Design review of a minibinder against a Digenea DUF3421 protein

The target is a DUF3421 domain-containing protein from Digenea, and the sequence used here may cover just one domain of it.

Target sequence: MFHPHQPQYPPQYPPQHQPQFQASAREVCLSWLPVFPNTSPPSNAIEAQSGIYVIRGREGRDVLPGKWTMRNGCGQIPFDGREKVVNSFEVLCNTSLFQNRQPCTWIPGSGGQVPPNAIQGGITETGEPLYIARGMVNNEWCVGKVHPSHGVAYFPWNGGEHNLRQYEVLCFTA

The starting minibinder has 76 residues: MDKNDRDYFILDISFEDFDDLLEAYKKGDKEKFREKIFRILLSQIENKEEPEKLLDHQIEIIEKIFKKYEEQIKKQ

Predicted complex (target, then binder):
């Protein structure tokens, strides 16, 4: 049923109406891509800072935003007071139509709150949405989770889970 | 910022789907690769008037990712 070459036929000349570009459109702008052992980040992976990538990993029924750093060479998520190493995780990549376009940006947030258009990067086992945060922990940029009901963002760093009341949240570009 | 009601979303590619795509890509099976991406898109994206337009763009982007990924895997 699907015709993969149909968009390549000559431009159609429909009756002139107000431009179709006014119609609502859906666009895939980002993708969670699996990371396999012994691979490096794709060139279009989203960075919180140079060499620090946005990932998500699982711990039981929790899906948790975290970091993949070239310095450490592994994925790490904040869970239950600890920085948990993950060997199976997904990296967030820019798969928007125009690669020079910024599909997302970092916006300040605080107190467990997130800006409009915040990207949900995870979910707790009880169904609470988790958002993607970046912040400075002991002079290092980290990626972690905003936990709204806890009023903070949590970050994996040096074996621990650190919290910040002020952080930046990854949001769709408005 | 422009408030033109454009919906943006994130595509989730599972490990199983990624393996299927990588295998099709390695074999040069463009039809299977395209069909798999189309199935993923339809399962995660509400129907729109021009689904073929969305598919062609996503295939091009994902193929570029897989090209680089395949070269990493070949260096064993």
């Amino acid at each position: 049923m699907f015709h993969p070459h149909q968009p390549q036929y000559p431009p159609q000349y429909p009756p002139q109406h107000q431009p179709q570009f006014q119609a609502s459109a859906r666009e895939v702008c980002l993708s969670w891509l699996p990371v396999f052992p012994n691979t490096s980040p794709p060139s279009n992976a989203i960075e919180a800072q140079s060499g620090i990538y946005v990932i998500r990993g699982r711990e039981g029924r929790d899906v948790l935003p975290g970091k993949w750093t070239m310095r450490n060479g592994c994925g790490q998520i904040p869970f239950d007071g600890r920085e948990k190493v993950v060997n199976s995780f997904e990296v967030l990549c820019n798969t928007s139509l125009f690669q020079n376009r910024q599909p997302c940006t970092w916006i300040p947030g605080s107190g467990g709150q997130v800006p409009p258009n915040a990207i949900q990067g995870g979910i707790t086992e009880t169904g609470e949405p988790l958002y993607i945060a970046r912040g400075m922990v002991n002079n290092e940029w980290c990626v972690g989770k905003v936990h709204p009901s806890h009023g903070v963002a949590y970050f994996p760093w040096n074996g621990g889970e650190h919290n910040l009341r002020q952080y930046e949240v990854l949001c769709f570009t408005a | 910022m422009d408030k033109n009601d454009r919906d943006y979303f994130i595509l989730d590619i599972s490990f199983e789907d990624f393996d299927d795509l990588l295998e099709a890509y390695k074999k040069g099976d463009k039809e299977k690769f395209r069909e798999k991406i189309f199935r993923i898109l339809l399962s995660q994206i509400e129907n729109k008037e021009e689904p073929e337009k969305l598919l062609d763009h996503q295939i091009e982007i994902i193929e570029k990712i897989f090209k680089k990924y395949e070269e990493q895997i070949k260096k064993q």

The site centers on a target strand running roughly from Ala25 to Pro34, together with nearby loops that carry Phe36 and Thr95. The binder pairs its own strand with this one through backbone hydrogen bonds, while its first and third helices rest on the surrounding surface. All structures and outcomes here are computed rather than measured, with each effect drawn from a model's assessment of the predicted interface. Each mutant is compared with the parent, meaning the best design up to that point.

M1F/D56F changes the binder's N-terminal Met1 and Asp56 in the third helix, neither of which has a steady contact with the target. In the computational screen, the pair is predicted to weaken binding and is dropped. Phe1 reaches target Asn117 and Ala174, while Phe56 finds no partner. The binder shifts and loses its salt bridges to target Arg26 and Glu27, which may outweigh the new packing.

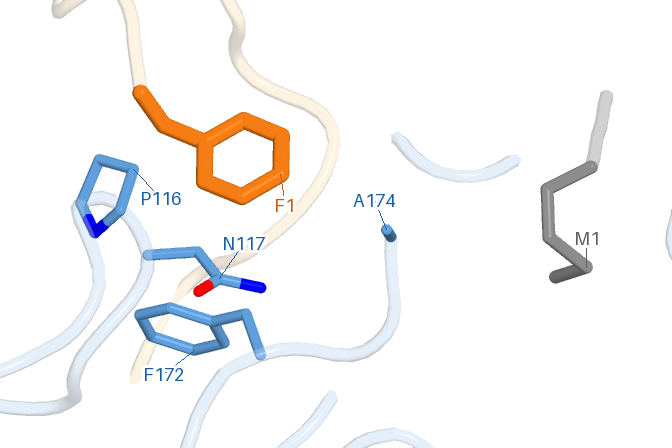
M1F near target Asn117 and Ala174, with the old binder overlaid on the new pose, the old side chain in gray, the new one in orange and target residues in blue. Each close-up shows one of several predicted models, with close polar atoms joined by dashes; the text counts only contacts that most of the models share.

Y8R replaces a tyrosine in the binder's strand that lies against target Glu27, Cys29, Arg101 and Phe172 and hydrogen-bonds to Arg101. This form is predicted to grip the target more tightly and becomes the parent. Arg8 stays against Cys29 and Phe172 and adds a hydrogen bond to the backbone of target Thr173. Arginine probably suits the spot because its long stem can pack while its tip donates hydrogen bonds.

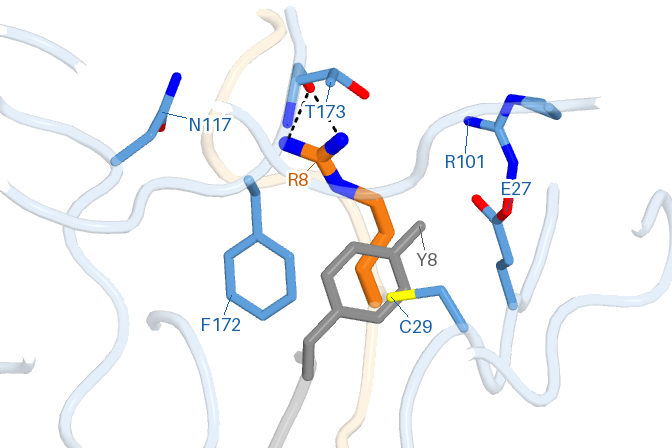
Y8R among target Glu27, Cys29, Arg101, Phe172 and Thr173.

I65H alters a third-helix isoleucine that rests on target Pro42 and Asn44. The variant's modelled engagement with the target fades, so Ile65 stays. The pose moves, and the histidine only grazes target Leu33, Pro34 and Pro42, suggesting that a polar ring fits this largely nonpolar patch less well.

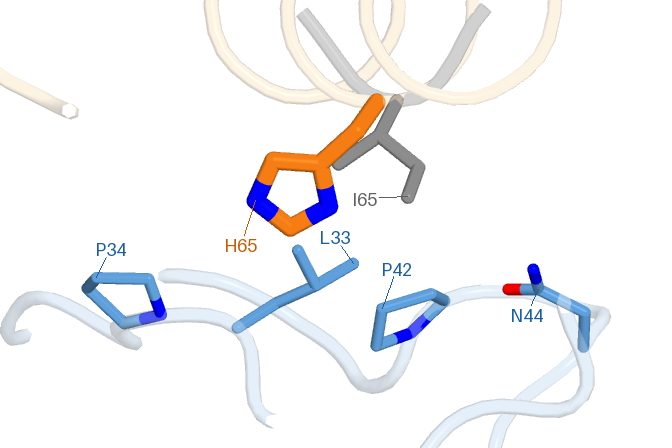
I65H beside target Leu33, Pro34, Pro42 and Asn44.

I45L/E50L changes the loop between the binder's second and third helices, where Ile45 just brushes target Arg26 and Val28 and Glu50 has no lasting contact. The pair is predicted to strengthen binding, and both changes are carried forward. In an adjusted pose, Leu45 settles against Arg26 and Val28 and makes a backbone hydrogen bond to Arg26, while Leu50 stays free of the target. The contacts point to a better fit at position 45, but neither change is tested alone.

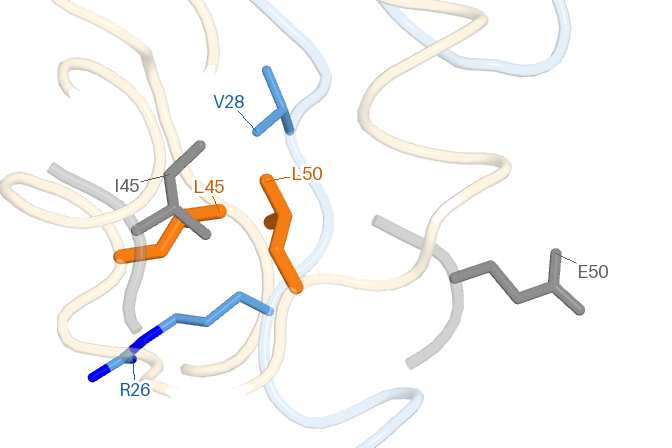
I45L/E50L with target Arg26 and Val28.

D12S replaces an aspartate in the binder's strand that forms a salt bridge with target Arg56. The D12S form is expected to hold the target more tightly and is the new parent. Ser12 hydrogen-bonds to Arg56 instead. Elsewhere, binder Asp7 gains a salt bridge to target Arg26 and binder Ile62 meets target Leu33. A smaller polar residue may satisfy Arg56 while letting the rest of the interface settle.

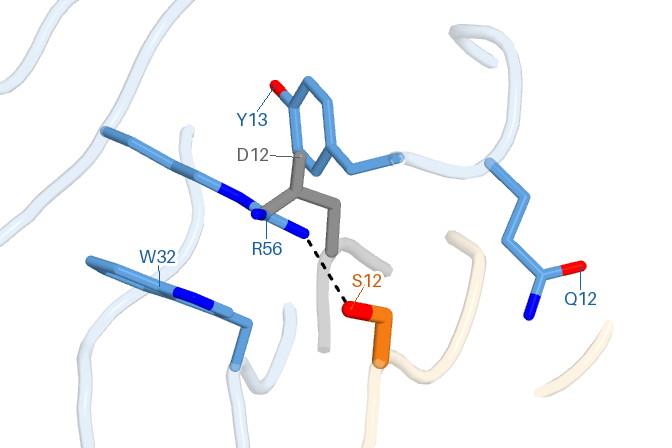
D12S near target Trp32 and Arg56.

L11N/F15Y changes binder Leu11, whose backbone pairs with target Leu30 and Trp32, and first-helix Phe15, which contacts target Tyr9, Pro10, Pro34, Ser88 and Phe89. Predicted engagement falls sharply, and the parent stands. Asn11 preserves the strand pairing, and Tyr15 still touches Pro34 and Ser88 while hydrogen-bonding to the backbone of Phe89. These modest differences do not explain so large a drop, though partly burying a new polar group at either position could be costly.

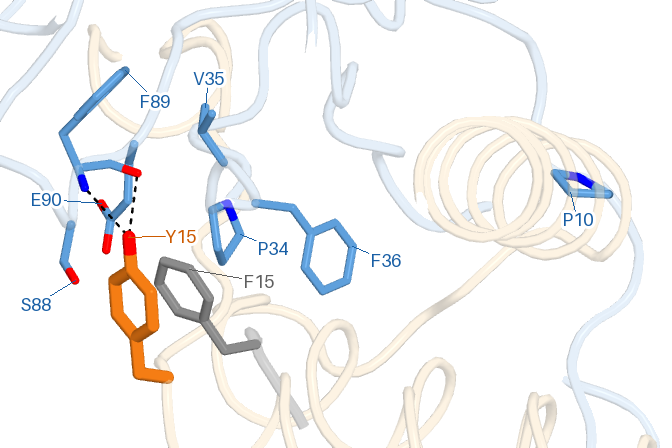
F15Y among target Pro34, Phe36, Ser88 and Phe89.

L54E/I61N puts polar residues in the third helix, where Leu54 leans on target Val28 and Ile61 on target Thr95. The screen predicts stronger binding, and both changes are kept. Glu54 still touches Val28, and Asn61 remains against Thr95 while adding a hydrogen bond to its backbone. The binder's strand also gains packing on target Glu27 and Val28 as the pose adjusts. An amide plausibly suits the exposed loop backbone, although the benefit cannot be assigned to one change.

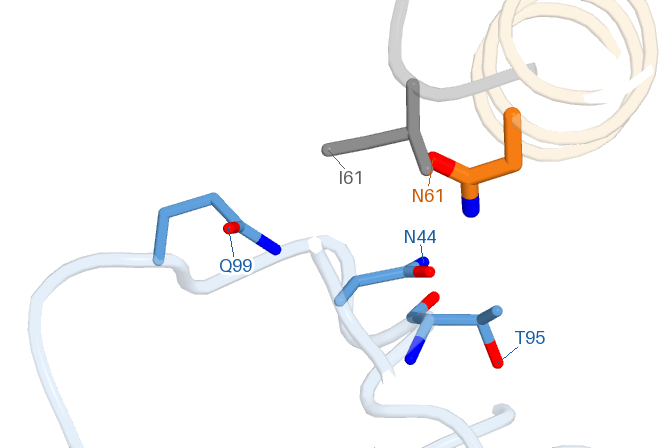
I61N near target Asn44, Thr95 and Gln99.

R8D reverses the charge of the binder arginine that contacts target Cys29, Phe172 and Thr173. This form grips less tightly in the model, so Arg8 is retained. Asp8 makes a salt bridge with target Arg101, but it loses Phe172 and Thr173 and sits close to the negative charge of target Glu27. Shorter reach and repulsion probably cost more than the salt bridge returns.

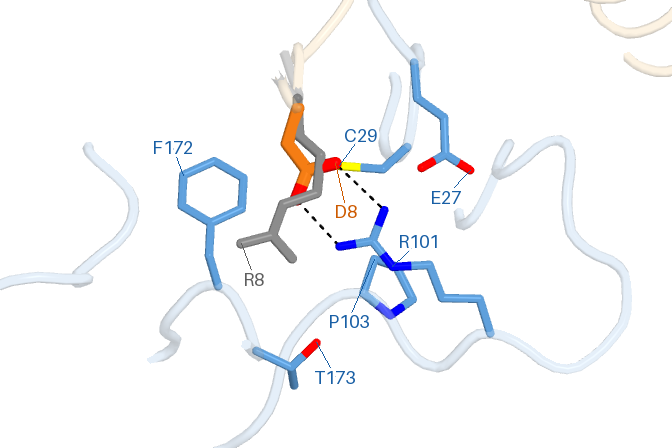
R8D with target Glu27, Cys29, Arg101 and Phe172.

I13Q/F15L changes binder Ile13, just past the strand, which pairs with the backbone of target Trp32 and touches Leu33. It also replaces the Phe15 ring lying on target Pro34, Ser88 and Phe89. The variant's computed engagement drops steeply, and it is set aside. Those contacts disappear as the binder moves, leaving Gln13 with a backbone hydrogen bond to target Arg56 and Leu15 against target Glu90. Together, the original residues appear to anchor this end of the interface.

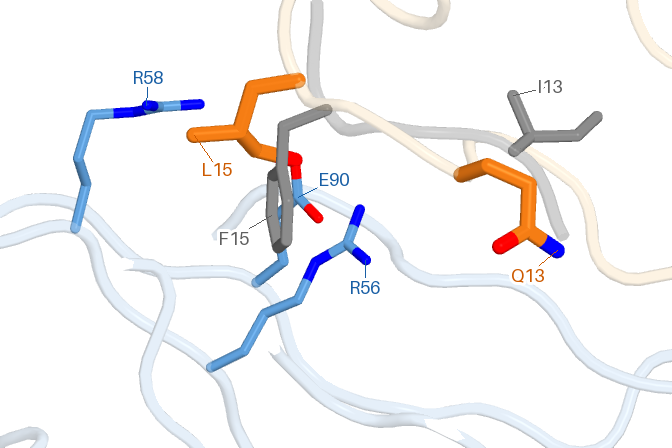
I13Q/F15L near target Arg56, Arg58 and Glu90, with the old binder overlaid on the new pose.

Q58L replaces a third-helix glutamine that touches target Val28 and hydrogen-bonds to the backbone of target Thr95. The change is predicted to weaken binding greatly and is not kept. Leu58 contacts both residues, but its side chain cannot make the hydrogen bond, and the pose shifts. As a single change, it is good evidence that this polar contact helps to position the helix.

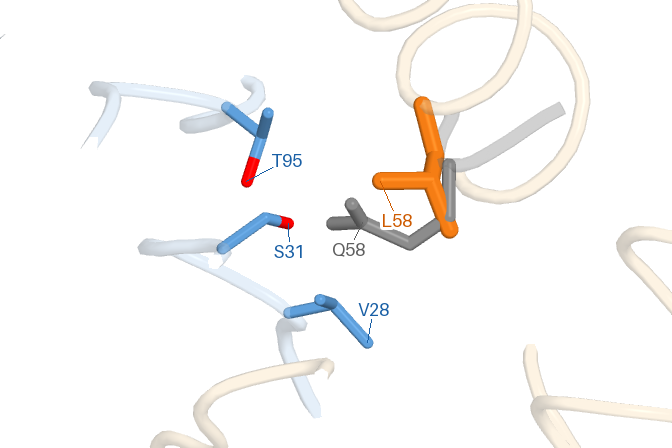
Q58L beside target Val28, Ser31 and Thr95.

K48V shortens a binder loop lysine that lies along target Ser24, Ala25 and Arg26. The K48V form is expected to grip far less tightly, so Lys48 stays. Valine reaches only Arg26, and binder Gln44 and Glu46 lose their hydrogen bond and salt bridge, respectively, to that arginine. The short, branched side chain may disturb the way the whole loop meets the target.

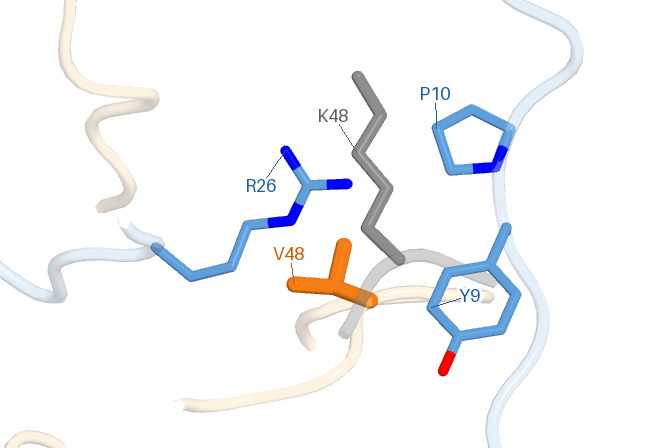
K48V with target Tyr9, Pro10 and Arg26, the old binder superimposed on the new pose.

S12N/F66A changes binder Ser12, hydrogen-bonded to target Arg56, and third-helix Phe66, which rests on target Phe36. Engagement is predicted to fade, and neither change is adopted. Asn12 keeps the bond to Arg56, whereas Ala66 loses touch with the target, and binder Phe15 and Asp19 move against Phe36. The missing aromatic contact is a plausible cause, but the larger residue at position 12 may also contribute.

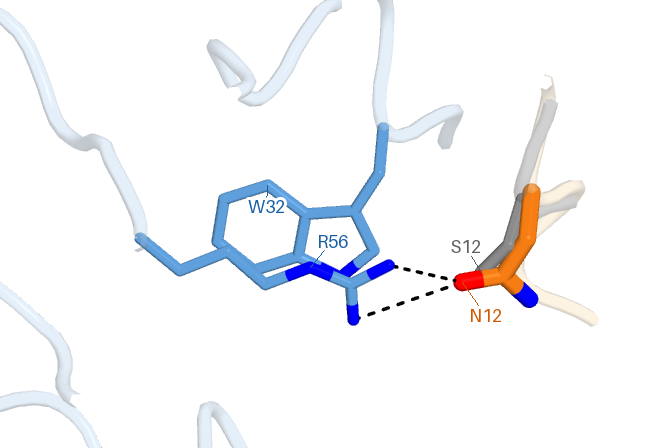
S12N beside target Trp32 and Arg56.

R6K/L45K alters two binder loop residues: Arg6, which lies against target Glu27 in a salt bridge, and Leu45, which touches target Arg26. The screen predicts weaker binding, leaving the parent in place. Lys6 trades Glu27 for a backbone hydrogen bond to Arg26, Lys45 makes no stable contact, and binder Gln44 and Glu46 lose their bonds to Arg26. Extra positive charge near that arginine may be unfavorable, though the two effects cannot be separated.

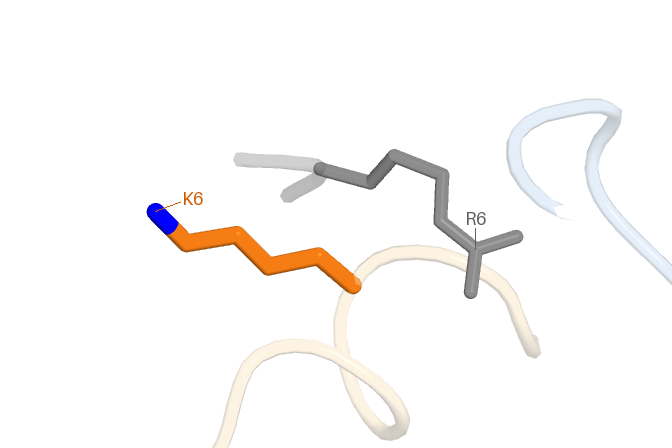
R6K with the old binder overlaid on the new pose and no target residue near enough to draw.

E31K reverses a charge in the binder's second helix, at a position with no steady target contact. This form is modelled to hold the target less tightly and is discarded. Lys31 has no target partner either, so local contacts do not explain the result. The pose does shift, and binder Arg6 and Phe9 lose packing along the target strand.

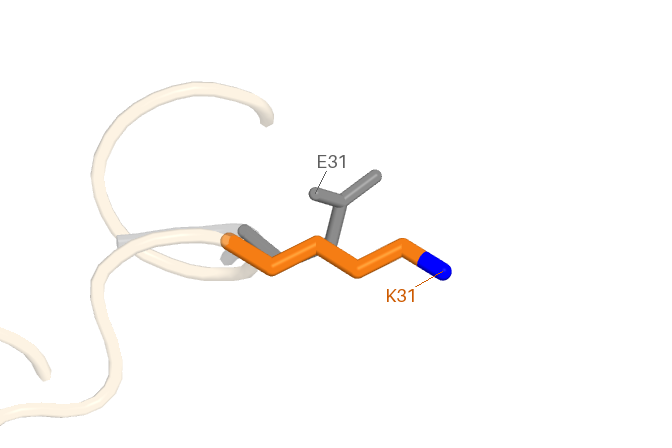
E31K with the old binder superimposed on the new pose and no target residue within drawing range.

E46Q neutralizes a binder loop glutamate that lies against target Arg26 and forms a salt bridge with it. Predicted engagement remains about steady, and the parent keeps Glu46. Gln46 still touches Arg26 and hydrogen-bonds to it, which suggests that a neutral polar partner can serve here.

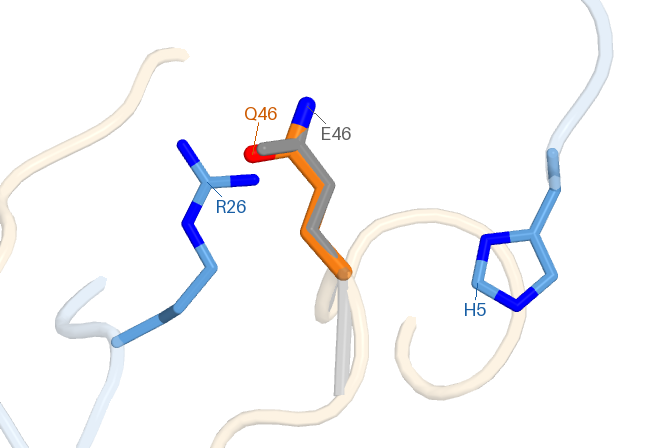
E46Q near target His5 and Arg26, with the old binder overlaid on the new pose.

The best design overall is Y8R/D12S/I45L/E50L/L54E/I61N. It is predicted to bind far better than the starting design, and its interface is modelled with confidence.

Its sequence is: MDKNDRDRFILSISFEDFDDLLEAYKKGDKEKFREKIFRILLSQLENKELPEKELDHQIENIEKIFKKYEEQIKKQ

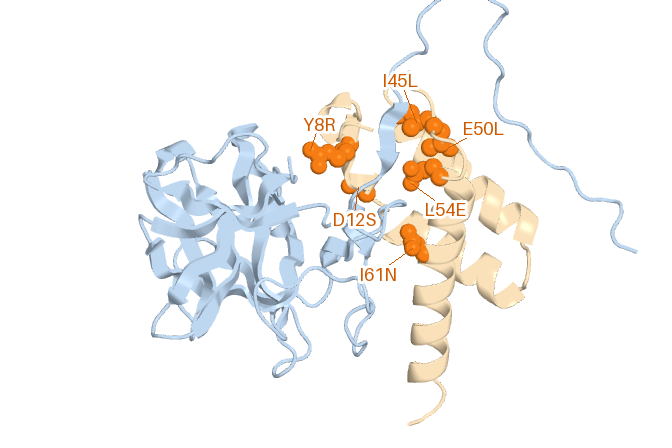
The whole final complex, with the target in pale blue, the binder in pale orange and the side chains that differ from the start as orange spheres.

For this target, the predictions favor a binder whose residues 7 to 13 pair backbone to backbone with the target strand from Glu27 to Trp32. At binder position 8, arginine reaching target Phe172 and Thr173 does better than tyrosine or aspartate. At position 12, a small, neutral serine facing target Arg56 does better than aspartate. Hydrophobic Leu11 and Ile13 and aromatic Phe15 and Phe66 in the binder look worth keeping, although that evidence comes from paired changes.

The predictions also favor hydrogen-bonding amides toward the backbone of target Thr95, clearly at binder position 58 and possibly at 61, with aliphatic Ile65 against target Pro42. Around target Arg26, the binder loop fares best with a long lysine at 48, probably leucine at 45, and either glutamate or glutamine at 46. The changes to avoid are those that remove the Gln58 hydrogen bond, loosen this loop or put an acid beside target Glu27. A new salt bridge or an extra hydrophobic contact does not by itself ensure stronger predicted binding, and even binder positions away from the interface, such as Glu31, need checking before they are changed.